Side-chain substitutions in a minibinder against kinesin light chain

A tryptophan stands out on the helical surface of this target, a kinesin light chain from leotiomyceta, whose sequence here may cover just one domain. The binder is a 64-residue miniprotein with two helices. All structures and binding outcomes described here come from a computer model, and none has been measured in the laboratory.

Target sequence: MANLASTYWNQGRWKEAEDLGVLVMETRKRVLGHEHPDTLLSMANLAVTLKQLGRSYEAVRLLEECVTLRGQVLGIEHPDTTSCSTALLEWQVET

Starting binder: SDDDDEEEKAAFKLLFNDFKDAKENLQEYMEKNGLDDDEELKELIEKLEDAVEELEEEIEEFDD

Predicted starting complex, target first:
């Protein structure tokens, strides 16, 4: 009973986080541009939110986009790019 | 389990802090670039502030 109730509470919080994350990401895209480091951070954070919601396929796809853009902007060897790609591989193995 | 709940609450607190930082960064960007006439950006910053305040109240209830 407690585990089920906790699951509903956490999903509700993560759903609210998804709505806010989408709004932040879309606004940063408009104001800063698709490739701005802050926009890419919002994209990665939204992917984390989707992962917590159990939407692993969507989370992986969004994180793949983030890795691609960070690679284009910062370079494949940049720590932010490698951190993101490492997380992506972990998520793919988990799913 | 209670351990899984605590880990998820901690992750949510971290995400809440990321949203709070996003609000502050957007406010700073607006000020630096003279975008205080961008009504849609101003409205979003207000929505972020309201949402962050609501989430902060929810997070305080985690300890109850």
């Amino acid at each position: 009973m407690a585990n089920l109730a906790s699951t509903y509470w956490n999903q509700g919080r993560w759903k609210e986080a998804e709505d806010l994350g989408v709004l932040v990401m879309e606004t940063r895209k408009r104001v800063l541009g698709h490739e701005h480091p802050d926009t890419l951070l919002s994209m990665a954070n939204l992917a984390v939110t989707l992962k917590q919601l159990g939407r692993s396929y969507e989370a992986v796809r969004l994180l793949e986009e983030c890795v691609t853009l960070r690679g284009q902007v910062l370079g494949i060897e940049h720590p932010d790019t490698t951190s993101c790609s490492t997380a992506l591989l972990e998520w793919q193995v988990e799913t | 389990s209670d351990d899984d709940d605590e880990e998820e609450k901690a992750a949510f607190k971290l995400l809440f802090n990321d949203f709070k930082d996003a609000k502050e960064n957007l406010q700073e960007y607006m000020e630096k670039n003279g975008l205080d006439d961008d009504e849609e950006l101003k409205e979003l910053i207000e929505k972020l502030e309201d949402a962050v305040e609501e989430l902060e109240e929810e997070i305080e209830e985690f300890d109850d």

That tryptophan is target W14, and in the starting model binder E8, A11, F12 and L15, all in the first helix, gather around it. Binder F19, L44 and L48 cover a largely nonpolar strip that includes target A17, L20, L23, V24 and T27, while binder Y29 rests on target V31 and L32. Binder E58 and D38 form salt bridges with target R13 and R30, respectively. Each mutant is made from the best design so far, and all substitutions are in the binder.

The first mutant changes K to R at position 47, in the second helix, where the lysine only grazes target L23. The substitution is predicted to be harmless but brings no gain, so the lysine stays. The arginine lies against target L20, while binder F19 loses its contact with target G21, which may amount to an even trade.

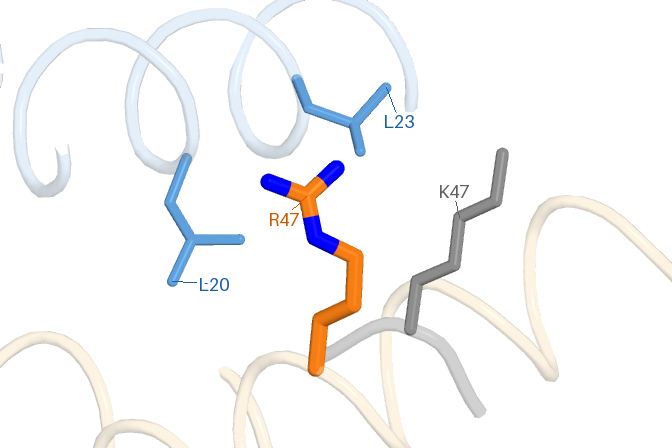
K to R at position 47, with the old side chain in gray, the new one in orange, and target L20 and L23 in blue. Throughout, dashed lines are the polar contacts of just the one model drawn; the text goes by what most predictions agree on, which may be fewer bonds.

In the first helix, L to M at position 15 replaces a leucine that sits against target W14 and N45. This mutant is predicted to bind better and becomes the best design so far. The methionine keeps the contact with target W14 and meets target A17 in place of N45. Its unbranched, flexible chain probably fits the space beside the tryptophan more easily than a forked leucine does.

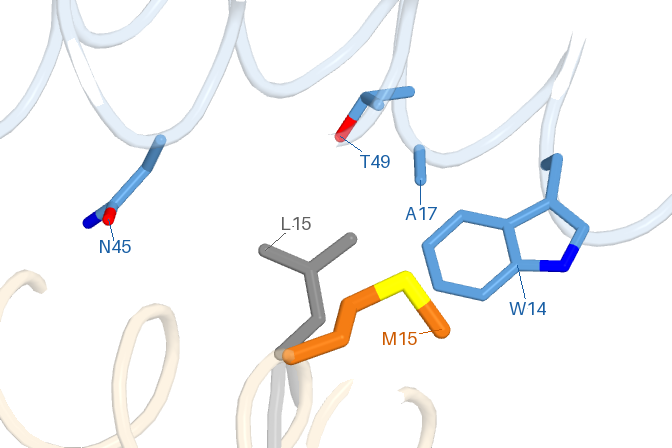
L to M at position 15, with target W14, A17, N45 and T49.

Near the start of the same helix, D to E at position 4 lengthens an acidic residue that has no stable contact with the target. Predicted binding is about the same, and the substitution is dropped. The glutamate finds no lasting partner either, so the extra length presumably points into solvent.

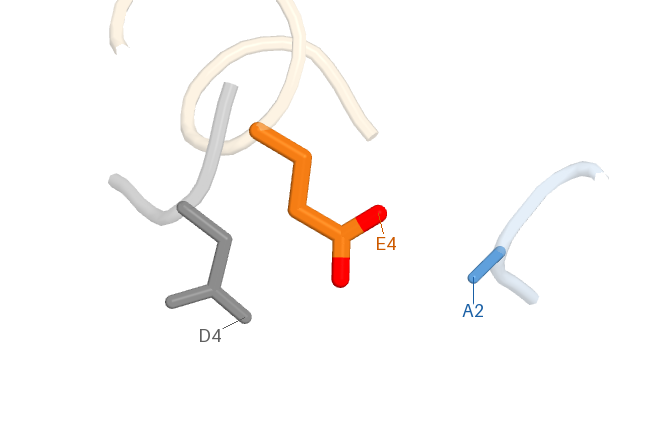
D to E at position 4, with target A2.

The next mutant combines L to W at position 26 with L to F at position 44. Binder L26, in the first helix, brushes target R28, and binder L44, in the second, covers target L23, V24 and T27. The pair is predicted to be very harmful, and both leucines stay. The tryptophan lies across target T27, R28 and V31, and the phenylalanine keeps the old leucine's partners. Some contacts appear elsewhere, but binder Y29 loses a hydrogen bond to the backbone of target V31, binder L48 leaves target V24, and binder M15 leaves target A17. The added bulk may disturb how the helices sit, although this mutant cannot show which ring is responsible.

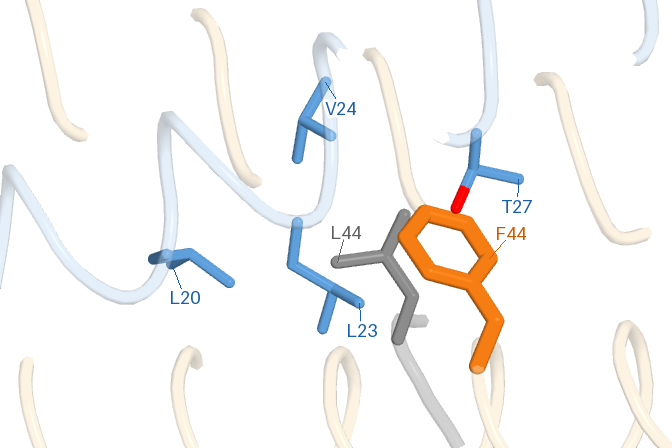
L to F at position 44, with target L20, L23, V24 and T27.

E to D at position 40 shortens a second-helix glutamate that forms a salt bridge with target R30. The change is predicted to be harmless, with no advantage to carry forward. The aspartate scarcely reaches the arginine, which suggests that this particular bridge contributes little.

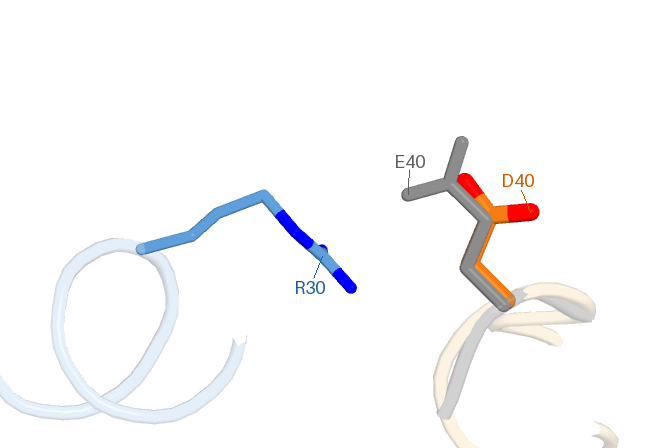
E to D at position 40, with target R30.

E to L at position 40 removes the charge from that same partner of target R30. This mutant is predicted to bind about as well as the best design so far, which keeps its glutamate. The leucine makes only glancing contact with the arginine. An exposed salt bridge often gains little over leaving both charges in water, and that could explain why both replacements are tolerated.

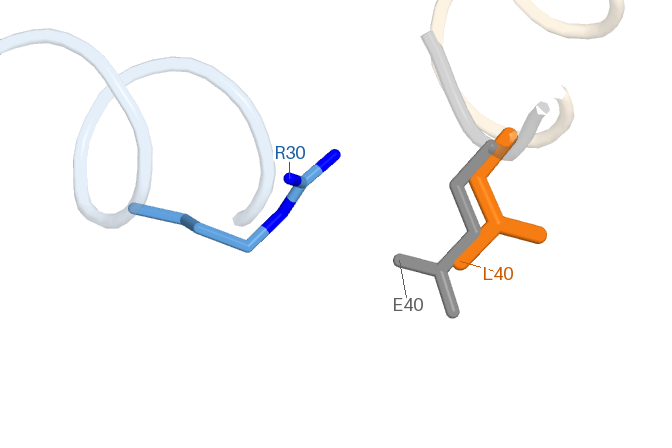
E to L at position 40, with target R30.

F to L at position 19 takes away a first-helix ring that rests on target A17 and L20. The effect is predicted to be neutral, and the phenylalanine is retained. The leucine holds only target L20, but binder A22 now meets target V24 and binder N25 forms a hydrogen bond with target R28. These additions may offset the smaller side chain.

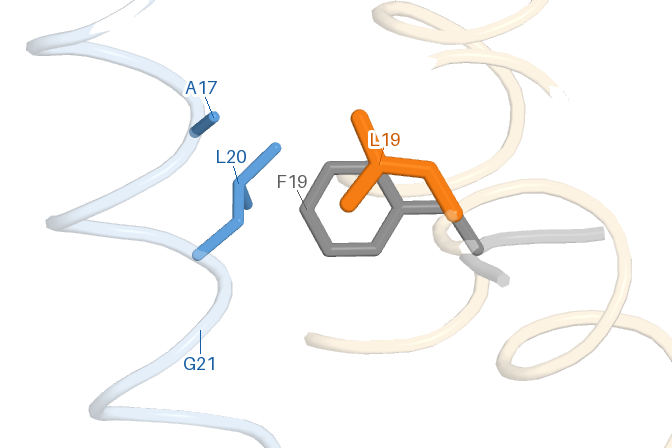
F to L at position 19, with target A17, L20 and G21.

Another mutant pairs F to L at position 19 with E to W at position 40, replacing both the ring on target A17 and L20 and the salt bridge to target R30. It is predicted to bind much worse and is discarded. The model cannot place this binder reliably, so there are no new contacts to interpret. Since the leucine alone is tolerated, suspicion falls on the tryptophan or on the combination. Lost charge alone is an unlikely cause, because position 40 also accepts leucine.

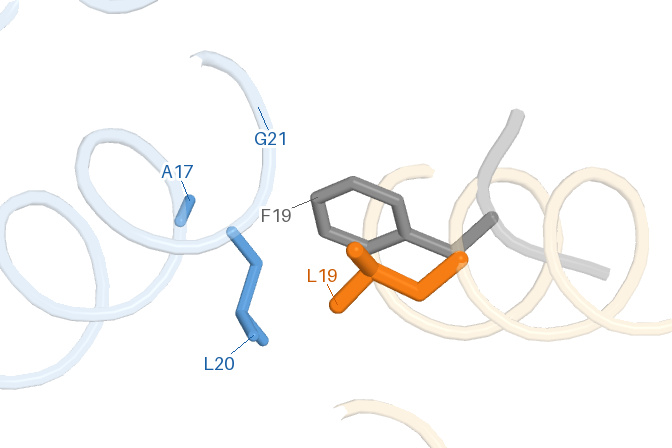
F to L at position 19 in the double mutant, with target A17, L20 and G21.

A to Q at position 22 comes together with L to E at position 41. Binder A22, in the first helix, lightly touches target V24 and R28, and binder L41, in the second, skims target T27 and R30. Together the substitutions are predicted to be strongly harmful, and neither is kept. The glutamine presses against target V24, R28 and S42, with hydrogen bonds to S42 and, through backbone, to R28, while the glutamate just reaches target V31. The whole binder shifts, gaining contacts near its start but pulling its M15 and F19 off target A17 and breaking the hydrogen bond from its Y29 to target V31. Crowding at position 22 or a charge in a nonpolar spot at position 41 could each be the cause.

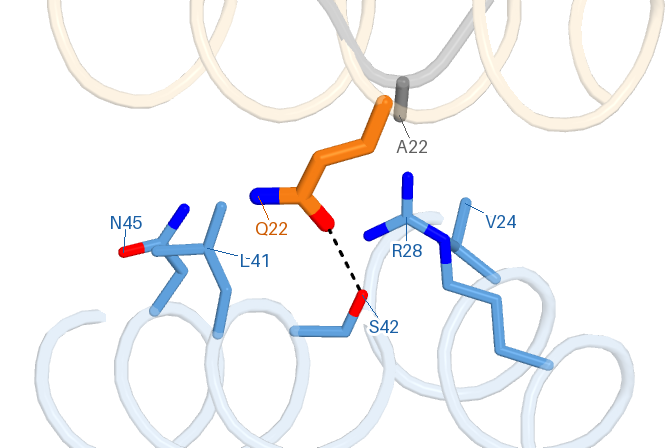
A to Q at position 22, with target V24, R28, L41, S42 and N45.

F to Y at position 12 and E to D at position 54 alter two neighbors of target R13. Binder F12 lies against target W9, N10 and R13, and binder E54, in the second helix, forms a salt bridge with target R13 while sitting near the like charge of target E16. The pair is predicted to be harmless, and the best design so far is unchanged. The tyrosine keeps target W9 and R13, the aspartate hardly reaches R13, and binder E8 loses its hydrogen bond to target N10. Less repulsion from target E16 might balance these losses.

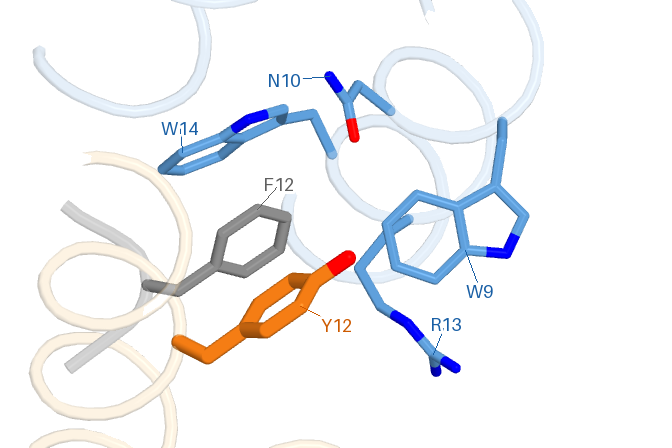
F to Y at position 12, with target W9, N10, R13 and W14.

L to A at position 48 trims a second-helix leucine that sits on target L20 and V24. The mutant is predicted to bind far worse, so the leucine stays. The alanine meets target L23 instead, and the binder moves on the surface. Although binder E8 and M15 pick up contacts, binder A11 leaves target W14, M15 leaves target A17, and binder Y29 loses its hydrogen bond to target V31. The leucine probably both buries the nonpolar strip and holds the binder in register, which a methyl group is too small to do.

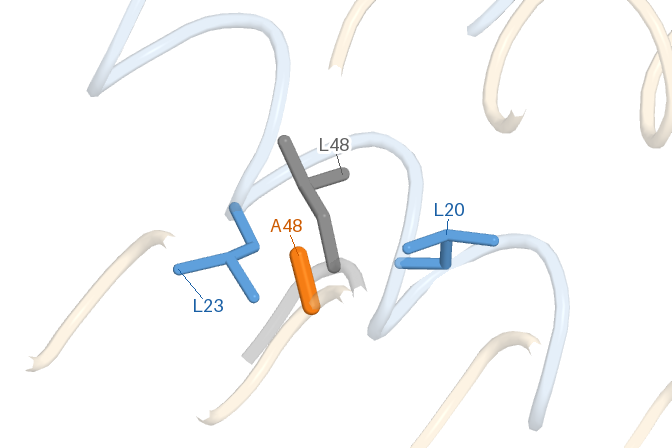
L to A at position 48, with the two binders overlaid beside target L20 and L23.

N to S at position 25 shrinks a first-helix residue in slight contact with target R28 and D38. Binding is predicted to be essentially unchanged, and the asparagine remains. The serine forms a hydrogen bond with target R28, but this probably just replaces one that the arginine could make with water.

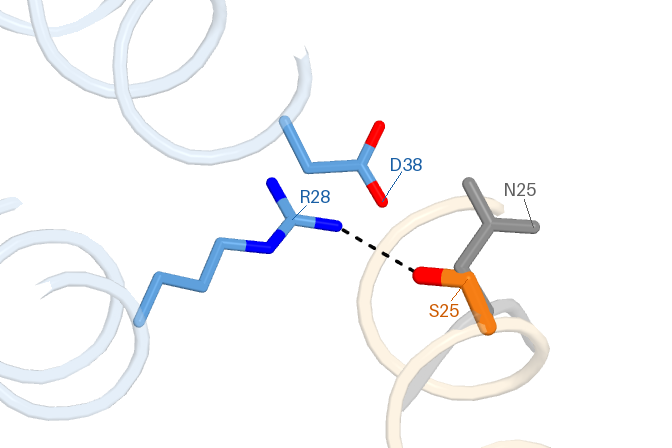
N to S at position 25, with target R28 and D38.

L to F at position 14 enlarges a first-helix leucine that makes no consistent contact with the target. The substitution is predicted to be helpful and joins M15 in the best design so far. The phenylalanine reaches target W14, N45 and V48. Its longer, flat side chain appears to cover a patch beside the tryptophan that the leucine cannot span.

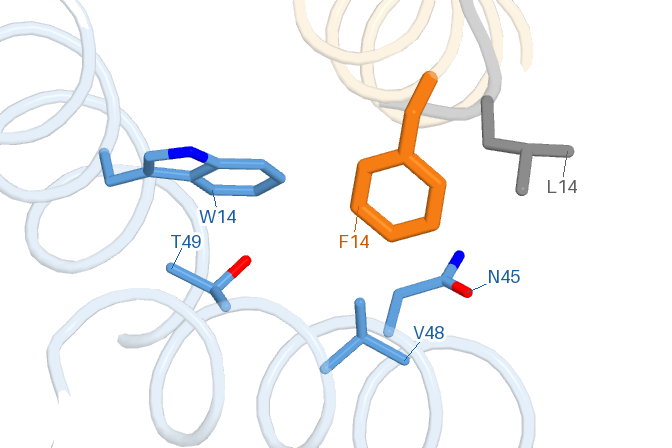
L to F at position 14, with target W14, N45, V48 and T49.

D to E at position 4 is then tried on this new background, where the aspartate still lacks a regular partner. It is predicted to be harmless and is not adopted. This time the glutamate forms a hydrogen bond with target N3, but a bond at the exposed edge of the interface seems to count for little.

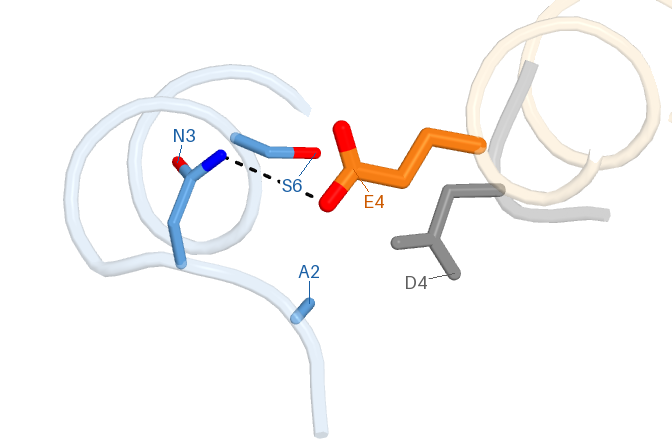
D to E at position 4, with target A2, N3 and S6.

E to I at position 8 and A to G at position 11 change neighboring turns of the first helix. The glutamate is only loosely in touch with target N10, and the alanine rests on target W14. This mutant is predicted to bind better, and both substitutions enter the best design so far. The isoleucine settles against target N10, the glycine has little contact with target W14, and binder D4 gains a hydrogen bond to the backbone of target A2. A nonpolar side chain may cover this surface better, and removing a methyl group may give the tryptophan room, but neither substitution is tested alone.

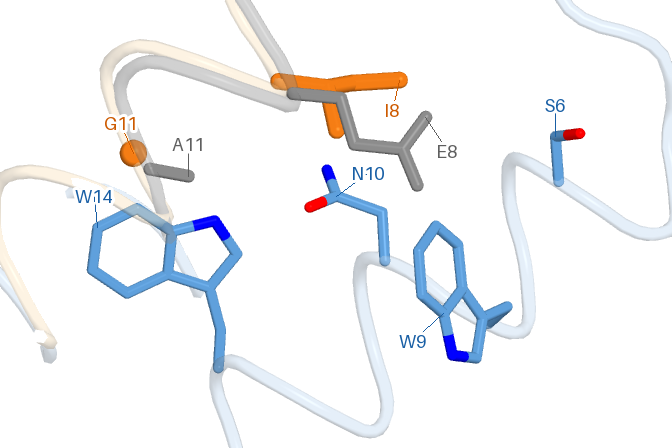
E to I at position 8 and A to G at position 11, with target S6, W9, N10 and W14.

L to Q at position 55 puts a polar side chain in place of a second-helix leucine with no persistent target contact. It is predicted to be very harmful and is rejected. The glutamine grazes target R13, and binder D4 loses its hydrogen bond to target A2. These contacts do not explain so large an effect. One possibility is that the leucine helps hold the binder's own helices together.

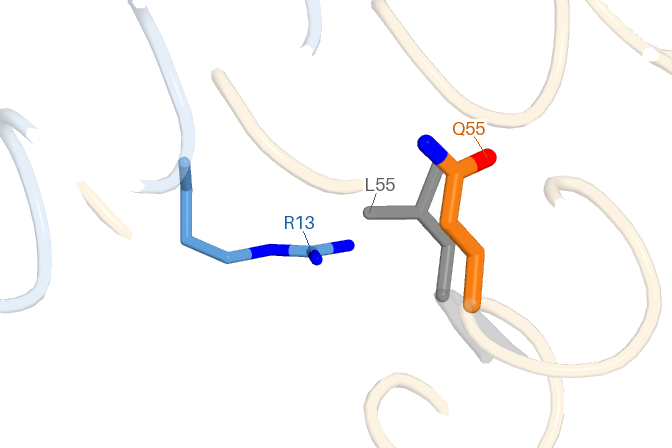
L to Q at position 55, with target R13.

L to Y at position 26 replaces the first-helix leucine that lightly touches target R28 and V31. The mutant is predicted to bind much worse, and the leucine is kept. No dependable arrangement of the complex emerges, so the tyrosine's contacts are unknown. Taken with the earlier mutant carrying tryptophan here, the result suggests that a large ring fits poorly, either against the target or within the binder.

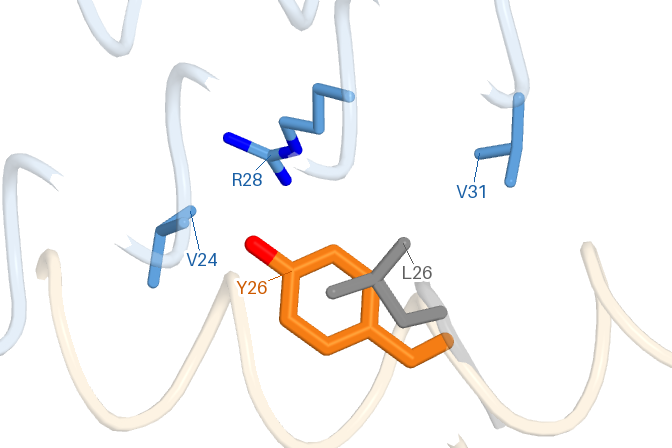
L to Y at position 26, overlaid on the earlier design, with target V24, R28 and V31.

The best design overall carries E to I at position 8, A to G at position 11, L to F at position 14 and L to M at position 15. It is predicted to bind far better than the starting binder, and its interface is modelled with confidence.

Final binder: SDDDDEEIKAGFKFMFNDFKDAKENLQEYMEKNGLDDDEELKELIEKLEDAVEELEEEIEEFDD

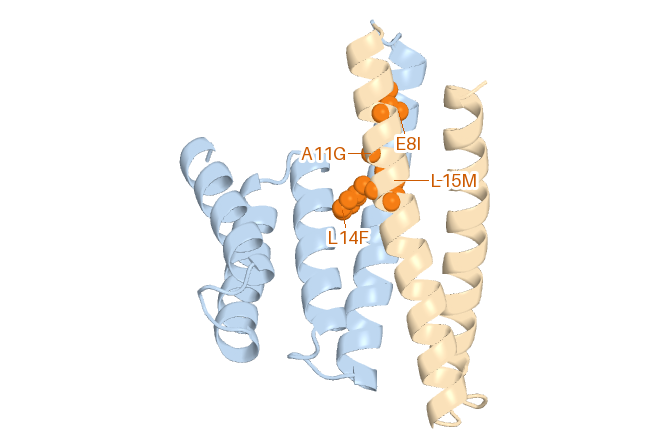
The whole final complex, with the target in pale blue, the binder in pale orange, and the side chains that differ from the start as orange spheres.

Against this target, the predictions favor nonpolar side chains fitted around target W14. Phenylalanine at binder position 14 covers target W14, N45 and V48, and methionine at position 15 lies along target R13, W14 and A17. Isoleucine at position 8 and glycine at position 11 are favored as a pair, next to an aromatic ring at position 12 that rests on target W9 and R13. Along the nonpolar strip, position 48 needs more than an alanine, with leucine fitting target L20 and V24. Position 19 accepts phenylalanine or leucine, and binder L44 covers target L23, V24 and T27. Binder Y29 closes the far end on target V31 and L32. It is never substituted, but its hydrogen bond disappears in several mutants predicted to bind much worse.

Acidic residues complete the modelled interface, with binder D18 on target N45, binder D38 and E40 on target R30, and binder E54 and E58 on target R13. The bridges from positions 40 and 54 appear dispensable, and the hydrogen bonds added by substituting positions 4 and 25 bring no predicted gain. The predictions favor keeping leucine at positions 26 and 55, even though neither has much contact with the target, and avoiding a large ring at 26 or glutamine at 55. Tryptophan at 40, phenylalanine at 44, glutamine at 22 and glutamate at 41 also call for caution, though each is predicted to be harmful only as part of a pair.